The surface this binder covers on its target, a cupin domain-containing protein from Streptomyces, is largely greasy, with a few charged residues around it. The binder is a nanobody, a single antibody domain that makes its contacts through three loops, CDR1, CDR2 and CDR3. Everything said here about structure and binding is computed, not measured in a laboratory, and whether any of these designs really binds is unknown. Residues are numbered sequentially along each chain shown.

Target sequence: MPYLAQPDQQQTLEWLHGGLFTILLDSQATEGQLTIGRFDVPKDEAPPFHMHTREDEVFLLLKGEALVWVGDERHELSEGGIVYLPRNLPHSYRITSERADLLLMTTPGGIEEMFRHAGRDITTPRPEGFEITKERLTEAAALRGNVLLGPPR

Starting nanobody: QVQLVESGGGLVQAGGSLRLSCAASGRTVDIFPMGWFRQAPGKEREFVAAIIWFNDSTYYADSVKGRFTISRDNAKNTVYLQMNSLKPEDTAVYYCAALWWNPQREPSVSDVKYWGQGTQVTVSS

The two are predicted to dock like this:
Amino acid sequence: MPYLAQPDQQQTLEWLHGGLFTILLDSQATEGQLTIGRFDVPKDEAPPFHMHTREDEVFLLLKGEALVWVGDERHELSEGGIVYLPRNLPHSYRITSERADLLLMTTPGGIEEMFRHAGRDITTPRPEGFEITKERLTEAAALRGNVLLGPPR
Amino acid sequence: QVQLVESGGGLVQAGGSLRLSCAASGRTVDIFPMGWFRQAPGKEREFVAAIIWFNDSTYYADSVKGRFTISRDNAKNTVYLQMNSLKPEDTAVYYCAALWWNPQREPSVSDVKYWGQGTQVTVSS
Repeated sequence: MPYLAQPDQQQTLEWLHGGLFTILLDSQATEGQLTIGRFDVPKDEAPPFHMHTREDEVFLLLKGEALVWVGDERHELSEGGIVYLPRNLPHSYRITSERADLLLMTTPGGIEEMFRHAGRDITTPRPEGFEITKERLTEAAALRGNVLLGPPR
Repeated sequence: QVQLVESGGGLVQAGGSLRLSCAASGRTVDIFPMGWFRQAPGKEREFVAAIIWFNDSTYYADSVKGRFTISRDNAKNTVYLQMNSLKPEDTAVYYCAALWWNPQREPSVSDVKYWGQGTQVTVSS
């Protein structure tokens, strides 16, 4: 089925370190085949070292700069750059520019369940001192079979 | 470059204890799961124990559960295997490993990215 969502029809979640994650293409729209989201994130935003057991992941850096670790290899990702992260291969990243704007794409879809579980919908009142705790992130990761292995780099 | 160096092996009587250490150096080892495998004479190398850095979750082969304990000292970049109630069947070369795997299953040799040189443990009857 075709799908169209204008910016005011897209869900945005508060994520790690005050970053924002917007769901652009919900997996329900693609019958579970694909999810697309967009990060707008500050310098030093970094997830734990982790791997997906169900999804292959692609990051496309629209603006900014980042370091990406794939297994034991470190790479630089520049504006316009793309990285493919197959399932069962651990990775992490760190934003090195003041801000970054990047697309996240996964196949199959469904990763938005993790973001919805741990993140905060920005249209809702923000609790004082809101934070995505290690415990909350672990719960969210488990929903999608994501394995958290080590700390952010 | 990652290097794993085991120590603490030796000869011990059945029922005794030994503590193995694995000193790790090089990039990425401070975030990788670490573990121990062993190889008895004439047998294939088999999983013993592993620990995941993120939450200190531990995993054990059935043959060593309740007798062996894996632990980690991040400040020293060292992984330990405390072996209690040792049996002659535990006689093997013990290898430190840096690895990753899906914890829904037991680790295998194919999951290991870096091996140590091994240390001999001999349990006399």

The middle of the covered surface is the target strand Val147 to Pro151. Beside it lie Pro48, Phe49, Lys134 and Thr138, and further out are Gly71, Asp72, Pro90 and Arg153. In the starting model, Phe54 of CDR2 lies against Pro48, Lys134 and the strand. Ile31 and Phe32 of CDR1 cover Phe49 and its surroundings, while CDR3 places Trp100 on Gly71 and Pro90, and Pro103 on Val147. This nanobody is the first template; each mutant is compared with the template of the moment and replaces it only if it scores higher.

The first mutant carries Thr28Asp in CDR1. It scores above the template and replaces it. Thr28 rests on the target's Asp72, whereas Asp28 turns to Arg153 and forms a salt bridge. The gain plausibly comes from pairing opposite charges, although small contact changes elsewhere accompany it.

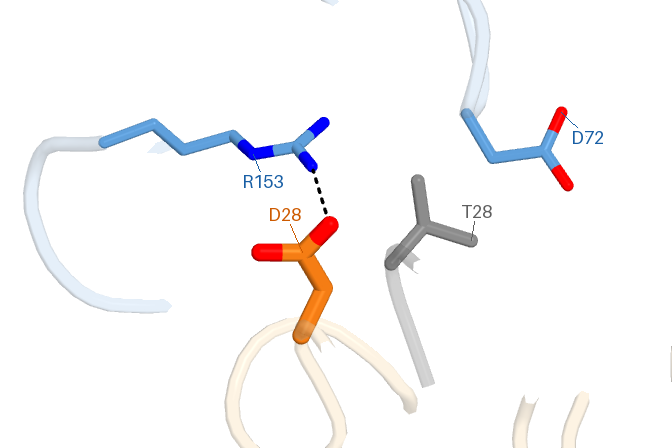
Close-up of Thr28Asp, with the old side chain in gray, the new one in orange and target residues Asp72 and Arg153 in blue. Each close-up shows one of several predicted models, with close polar atoms joined by dashes; a bond that most other predictions lack is treated as absent in the text.

The next mutant combines Ile31Phe in CDR1 with Trp100Tyr in CDR3. Its predicted binding is reduced, so the template stays. The nanobody settles differently on the target: Phe31 leaves Phe49 and Arg153 for Pro48, Lys134 and the end of the strand, and Tyr100 gives up Gly71, Asp72 and Pro90. The two substitutions cannot be judged separately.

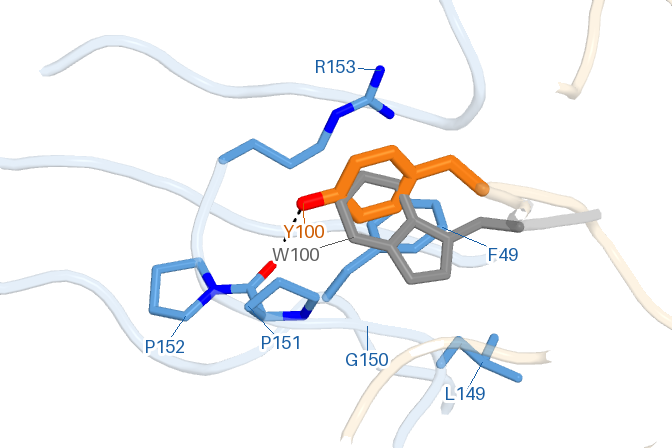
Close-up of Trp100Tyr, with the old binder laid onto the new pose, near target residues Phe49, Gly150, Pro151 and Arg153.

Phe54Tyr in CDR2 and Asn102Tyr in CDR3 are tried together. This mutant scores far below the template, which is kept. In the template, Phe54 covers Pro48, Lys134 and the strand, while Asn102 touches Thr53 and hydrogen-bonds to Asn88. The model offers no dependable placement for either tyrosine, so the contacts cannot say which one does the harm.

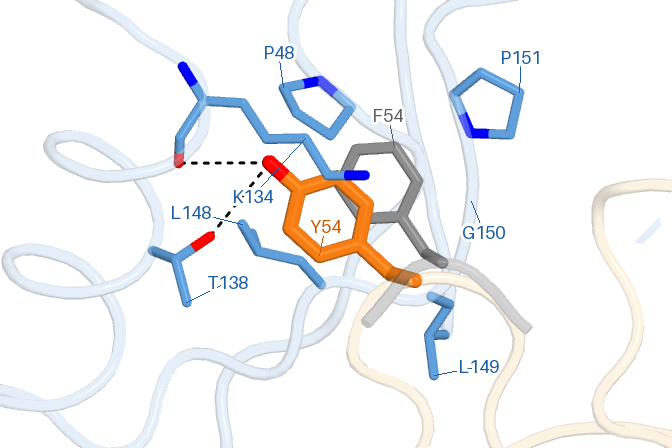
Close-up of Phe54Tyr, with target residues Pro48, Lys134, Thr138 and Leu148 to Pro151.

Phe54Trp is a single substitution at the same CDR2 position. Predicted binding is essentially unchanged, and the template is retained. Trp54 keeps all of Phe54's contacts, including the backbone hydrogen bond to Lys134, and adds Leu137 and a hydrogen bond to Thr138. A second large aromatic seems to suit this site, but the extra contacts bring no predicted benefit.

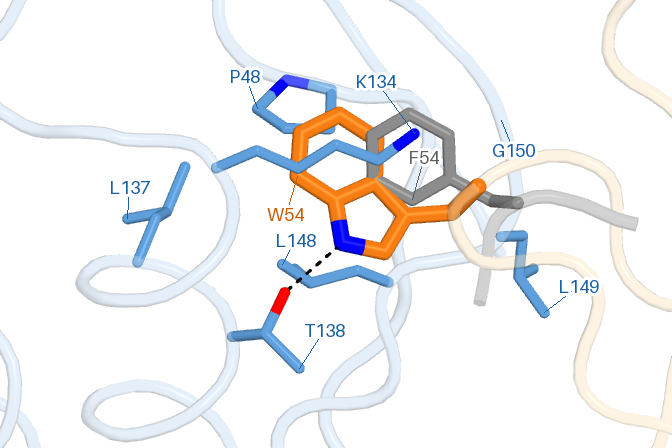
Close-up of Phe54Trp, with target residues Pro48, Lys134, Leu137, Thr138 and Leu148 to Gly150.

Ile31Met in CDR1 is paired with Asn55Val in CDR2. The pair is expected to be a much stronger binder and becomes the template. Met31 holds Ile31's contacts with Phe49 and Arg153 and adds Pro151. Asn55 only grazes Leu148, but Val55 rests on Thr138. Tyr114 loses its hydrogen bond to Asp72. More nonpolar contact may explain the gain, though its division between the two is unknown.

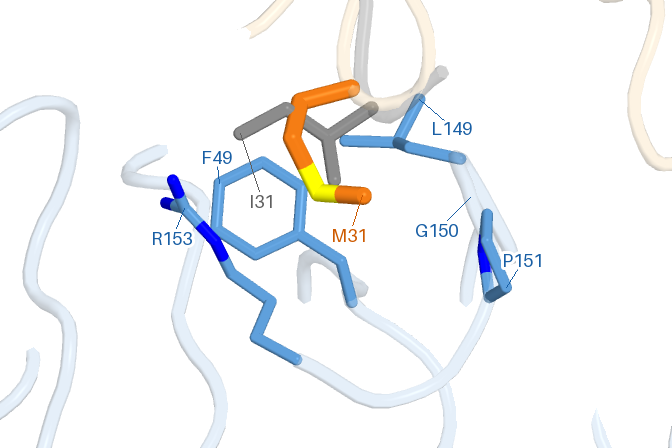
Close-up of Ile31Met, with target residues Phe49, Leu149, Gly150, Pro151 and Arg153.

Two more CDR1 substitutions follow, Asp30Ser and Pro33Ile. By the model, this mutant is far less likely to bind, and the template does not change. Asp30 lies on Pro151, while the smaller Ser30 makes only slight contact with Leu149. Ile33 still touches Leu149, as Pro33 does. The lost contact at position 30 may matter, but it looks small beside so large a drop, and the pair is not separated.

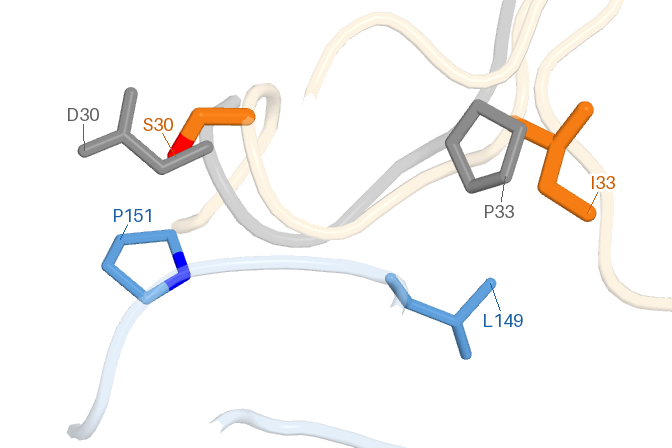
Close-up of Asp30Ser and Pro33Ile, with target residues Leu149 and Pro151.

Met31Tyr and Met34Ile in CDR1 are joined by Ser110Asp in CDR3. The mutant scores above the template and takes its place. Tyr31 touches the same residues as Met31, namely Phe49, Pro151 and Arg153, and positions 34 and 110 have no steady contact with the target before or after. The contacts therefore do not explain the improvement, and no one substitution can claim it.

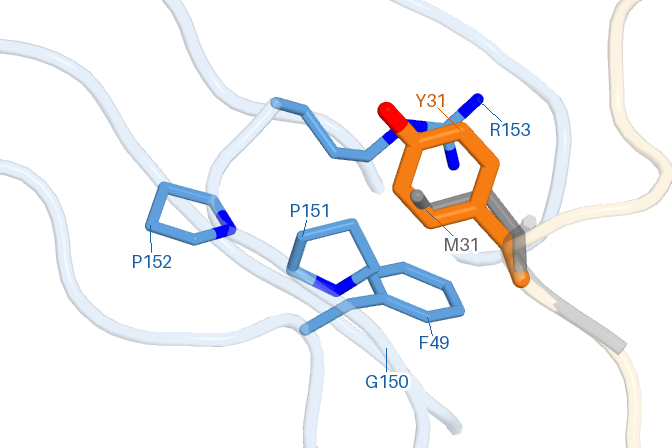
Close-up of Met31Tyr, with target residues Phe49, Gly150, Pro151, Pro152 and Arg153.

Pro103Leu changes a CDR3 residue. It lowers the score sharply, and the template stands. Leu103 still covers Val147 and even adds Met51, while neighboring Asn102 loses Thr53. Since nonpolar contact is kept, the loss may reflect proline's rigidity, which leucine lacks.

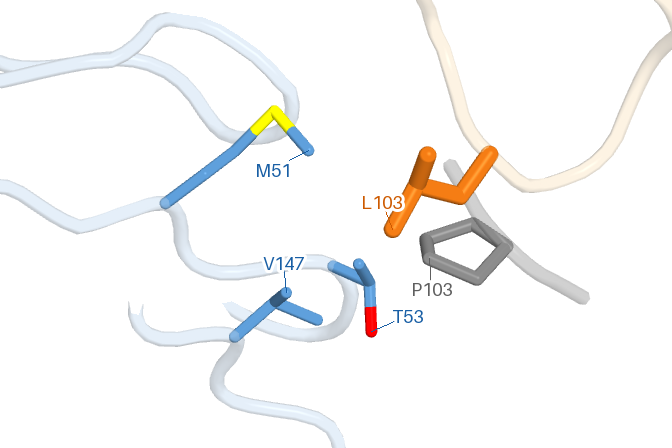
Close-up of Pro103Leu, with target residues Met51, Thr53 and Val147.

Tyr31Asp is combined with Pro103Phe. Predicted binding is greatly reduced, and the template is not replaced. The model gives no reliable placement for this mutant, so what is known is what is at stake: Tyr31's contacts with Phe49, Pro151 and Arg153, and Pro103's with Val147. Asp31 would put a charge among partly nonpolar neighbors, but the double change hides its share.

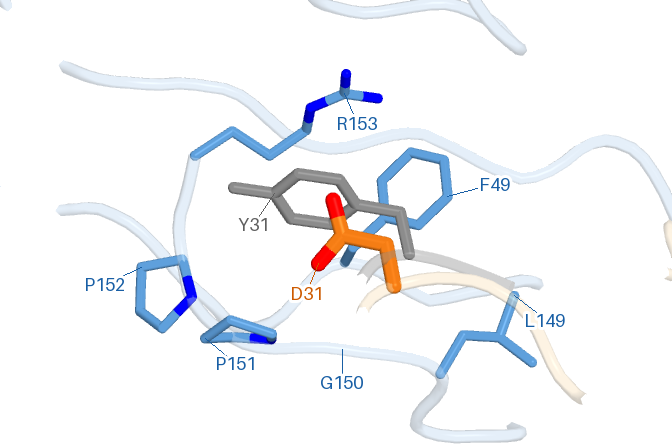
Close-up of Tyr31Asp, with the mutant laid onto the earlier design's pose, near target residues Phe49, Leu149 to Pro152 and Arg153.

Phe54Leu returns to the center of CDR2. The mutant is expected to be a far weaker binder, so the template remains. The nanobody shifts to another pose in which Leu54 touches only Thr138, and the contacts with Pro48, Lys134 and the strand are gone. Leucine is nonpolar too, so the missing aromatic ring is the likely problem.

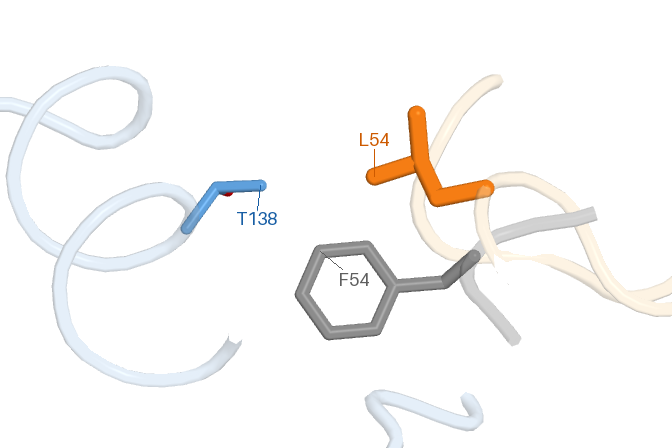
Close-up of Phe54Leu, with the old binder laid onto the new pose, near target residue Thr138.

Tyr31Ile and Lys113Gln pair CDR1 with CDR3. This mutant falls far below the template, which is unchanged. The pose differs: Ile31 moves from Phe49 and Arg153 to Leu148, Gly150 and Pro151. Lys113 forms a salt bridge with Asp72, which uncharged Gln113 cannot do. Either substitution could contribute.

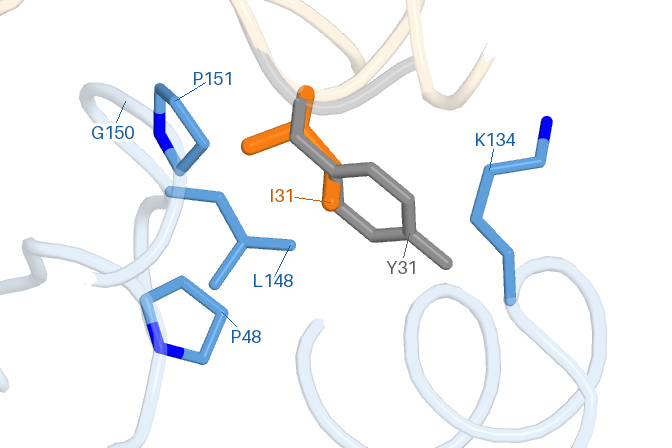
Close-up of Tyr31Ile, with the old binder laid onto the new pose, near target residues Pro48, Lys134, Leu148, Gly150 and Pro151.

Phe54Ile tests another nonpolar side chain without a ring. By the model it is much less likely to bind, and the template holds. As with leucine, the pose changes and residue 54 is left touching only Thr138, which again suggests that greasiness without an aromatic ring is not enough.

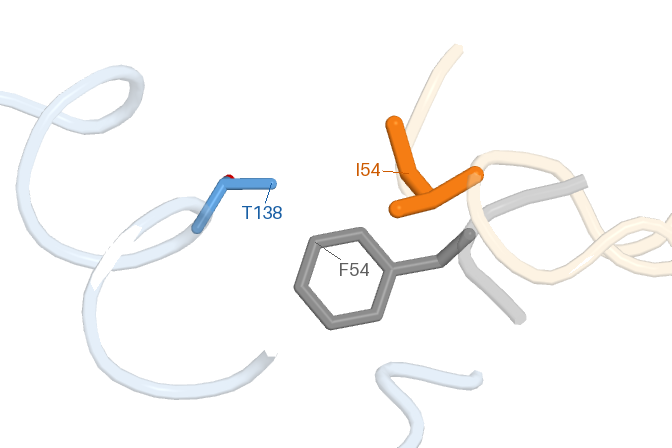
Close-up of Phe54Ile, with the old binder laid onto the new pose, near target residue Thr138.

Tyr31Arg, Phe54Leu and Asn102Lys change all three loops at once. The score drops heavily, and the template carries on. No trustworthy pose emerges. Phe54Leu is already predicted to be harmful alone, so this mutant says little about Arg31 or Lys102, though both add positive charge to a surface that already has Lys134 and Arg153.

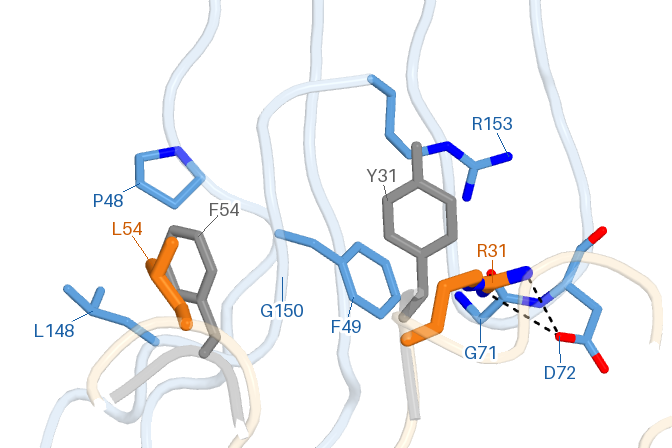
Close-up of Phe54Leu and Tyr31Arg, with target residues Pro48, Phe49, Gly71, Asp72, Leu148, Gly150 and Arg153.

Pro103Glu places an acidic residue in CDR3. Its predicted binding is far poorer, and the template is kept. The model does not settle on a pose. Pro103 sits on Val147, and a charged glutamate is a poor match for that nonpolar side chain.

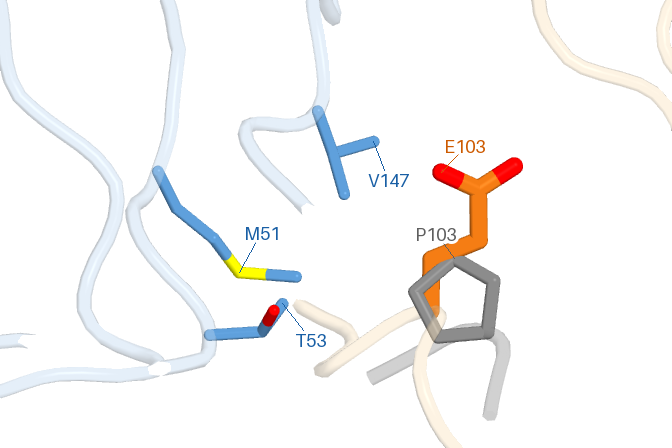
Close-up of Pro103Glu, with the mutant laid onto the earlier design's pose, near target residues Met51, Thr53 and Val147.

Asp28Lys reverses the charge at position 28 of CDR1. The mutant scores below the template and is not adopted. The salt bridge with Arg153 disappears; Lys28 pairs with Asp72 instead, and Lys113 loses its own salt bridge to that residue. One charged pair is probably gained at the expense of two.

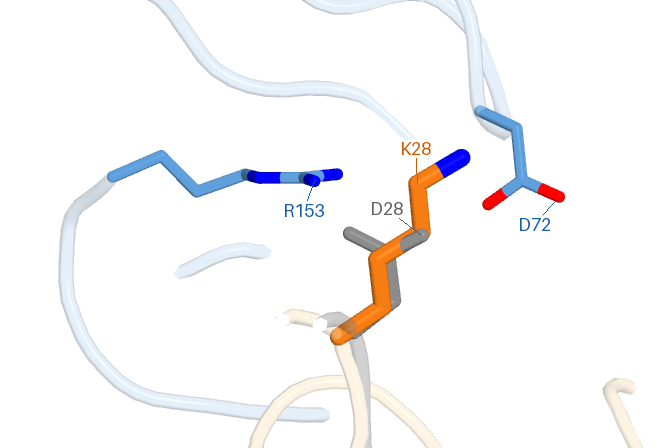
Close-up of Asp28Lys, with target residues Asp72 and Arg153.

Tyr31Trp tries a larger aromatic in CDR1. It is expected to bind far more weakly, so the template stays in place. The pose shifts, and Trp31 leaves Phe49 and Arg153 for Pro48, Lys134 and Gly150. Asp30 gains a salt bridge with Lys134, but Asp28 loses the one with Arg153. Tryptophan may simply be too big here.

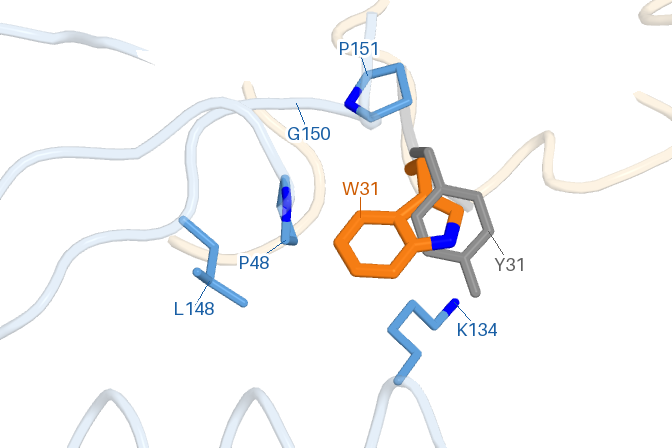
Close-up of Tyr31Trp, with the old binder laid onto the new pose, near target residues Pro48, Lys134, Leu148, Gly150 and Pro151.

Lys113Arg keeps the positive charge in CDR3. Predicted binding is about level with the template, which is not replaced. Arg113 shows no steady contact with the target, so the salt bridge to Asp72 is lost at little apparent cost.

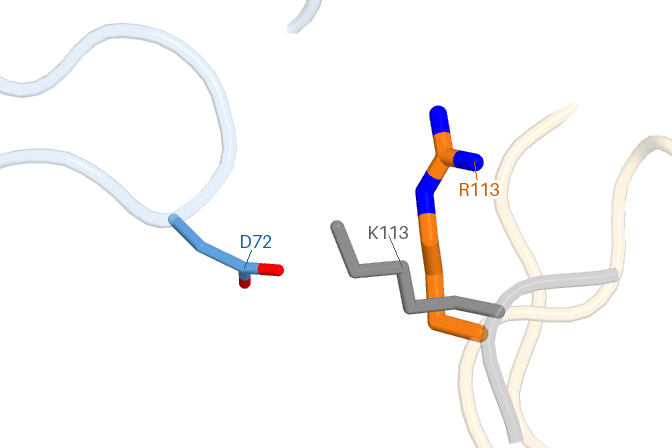
Close-up of Lys113Arg, with target residue Asp72.

Val55Tyr enlarges a CDR2 side chain. This mutant scores far below the template. Tyr55 gives up Thr138 but gains Lys134, Leu148, Leu149 and Gly150, with a hydrogen bond to the backbone of Gly150. Meanwhile Trp53 loses Pro151, and Phe54 loses Pro48 and Leu148. The bulkier residue probably crowds its neighbors.

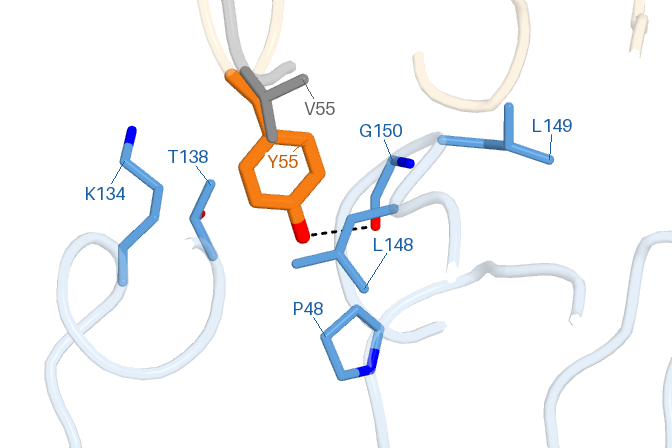
Close-up of Val55Tyr, with target residues Pro48, Lys134, Thr138 and Leu148 to Gly150.

The last template is therefore the best design overall, and it scores far above the starting nanobody. It carries Thr28Asp, Ile31Tyr, Met34Ile, Asn55Val and Ser110Asp.

Final nanobody: QVQLVESGGGLVQAGGSLRLSCAASGRDVDYFPIGWFRQAPGKEREFVAAIIWFVDSTYYADSVKGRFTISRDNAKNTVYLQMNSLKPEDTAVYYCAALWWNPQREPSVDDVKYWGQGTQVTVSS

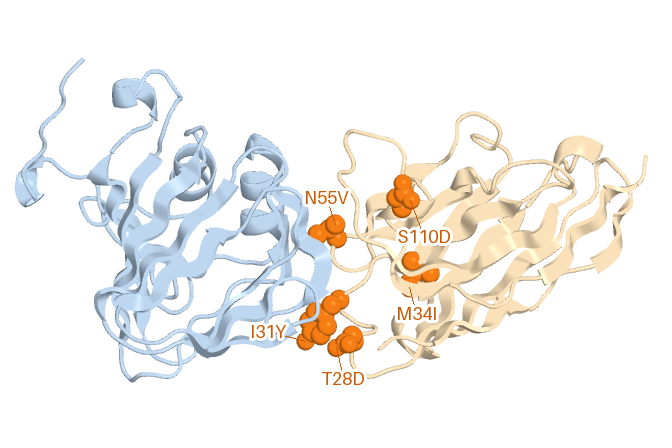
The whole final complex, with the target in pale blue, the binder in pale orange and the side chains that differ from the start as orange spheres.

For this target, the predictions favor a large aromatic at position 54, lying across Pro48, Lys134 and the strand from Leu148 to Pro151. Phenylalanine and tryptophan score alike, and leucine and isoleucine fail badly; tyrosine fails only alongside another change, so its own effect is open. Position 55, next door, favors a small nonpolar residue on Thr138, and tyrosine there is strongly disfavored. Position 31 favors a side chain that stays on Phe49, Pro151 and Arg153. Tyrosine is the best found, though it arrives with other substitutions, and tryptophan is clearly too disruptive. Position 103 favors proline on Val147, since both leucine and glutamate cost a great deal. Charge matters most clearly at position 28, where an acidic residue facing Arg153 is favored over threonine or lysine. At position 113, the salt bridge to Asp72 appears dispensable, because arginine scores the same without it. Asp30, Pro33, Trp100 and Asn102 are best left alone for now: every mutant that changes them scores lower, but always with a second substitution present. The general advice is to keep the aromatic center, match the charges at its edge, and avoid added bulk or charge where a neighboring side chain already fits.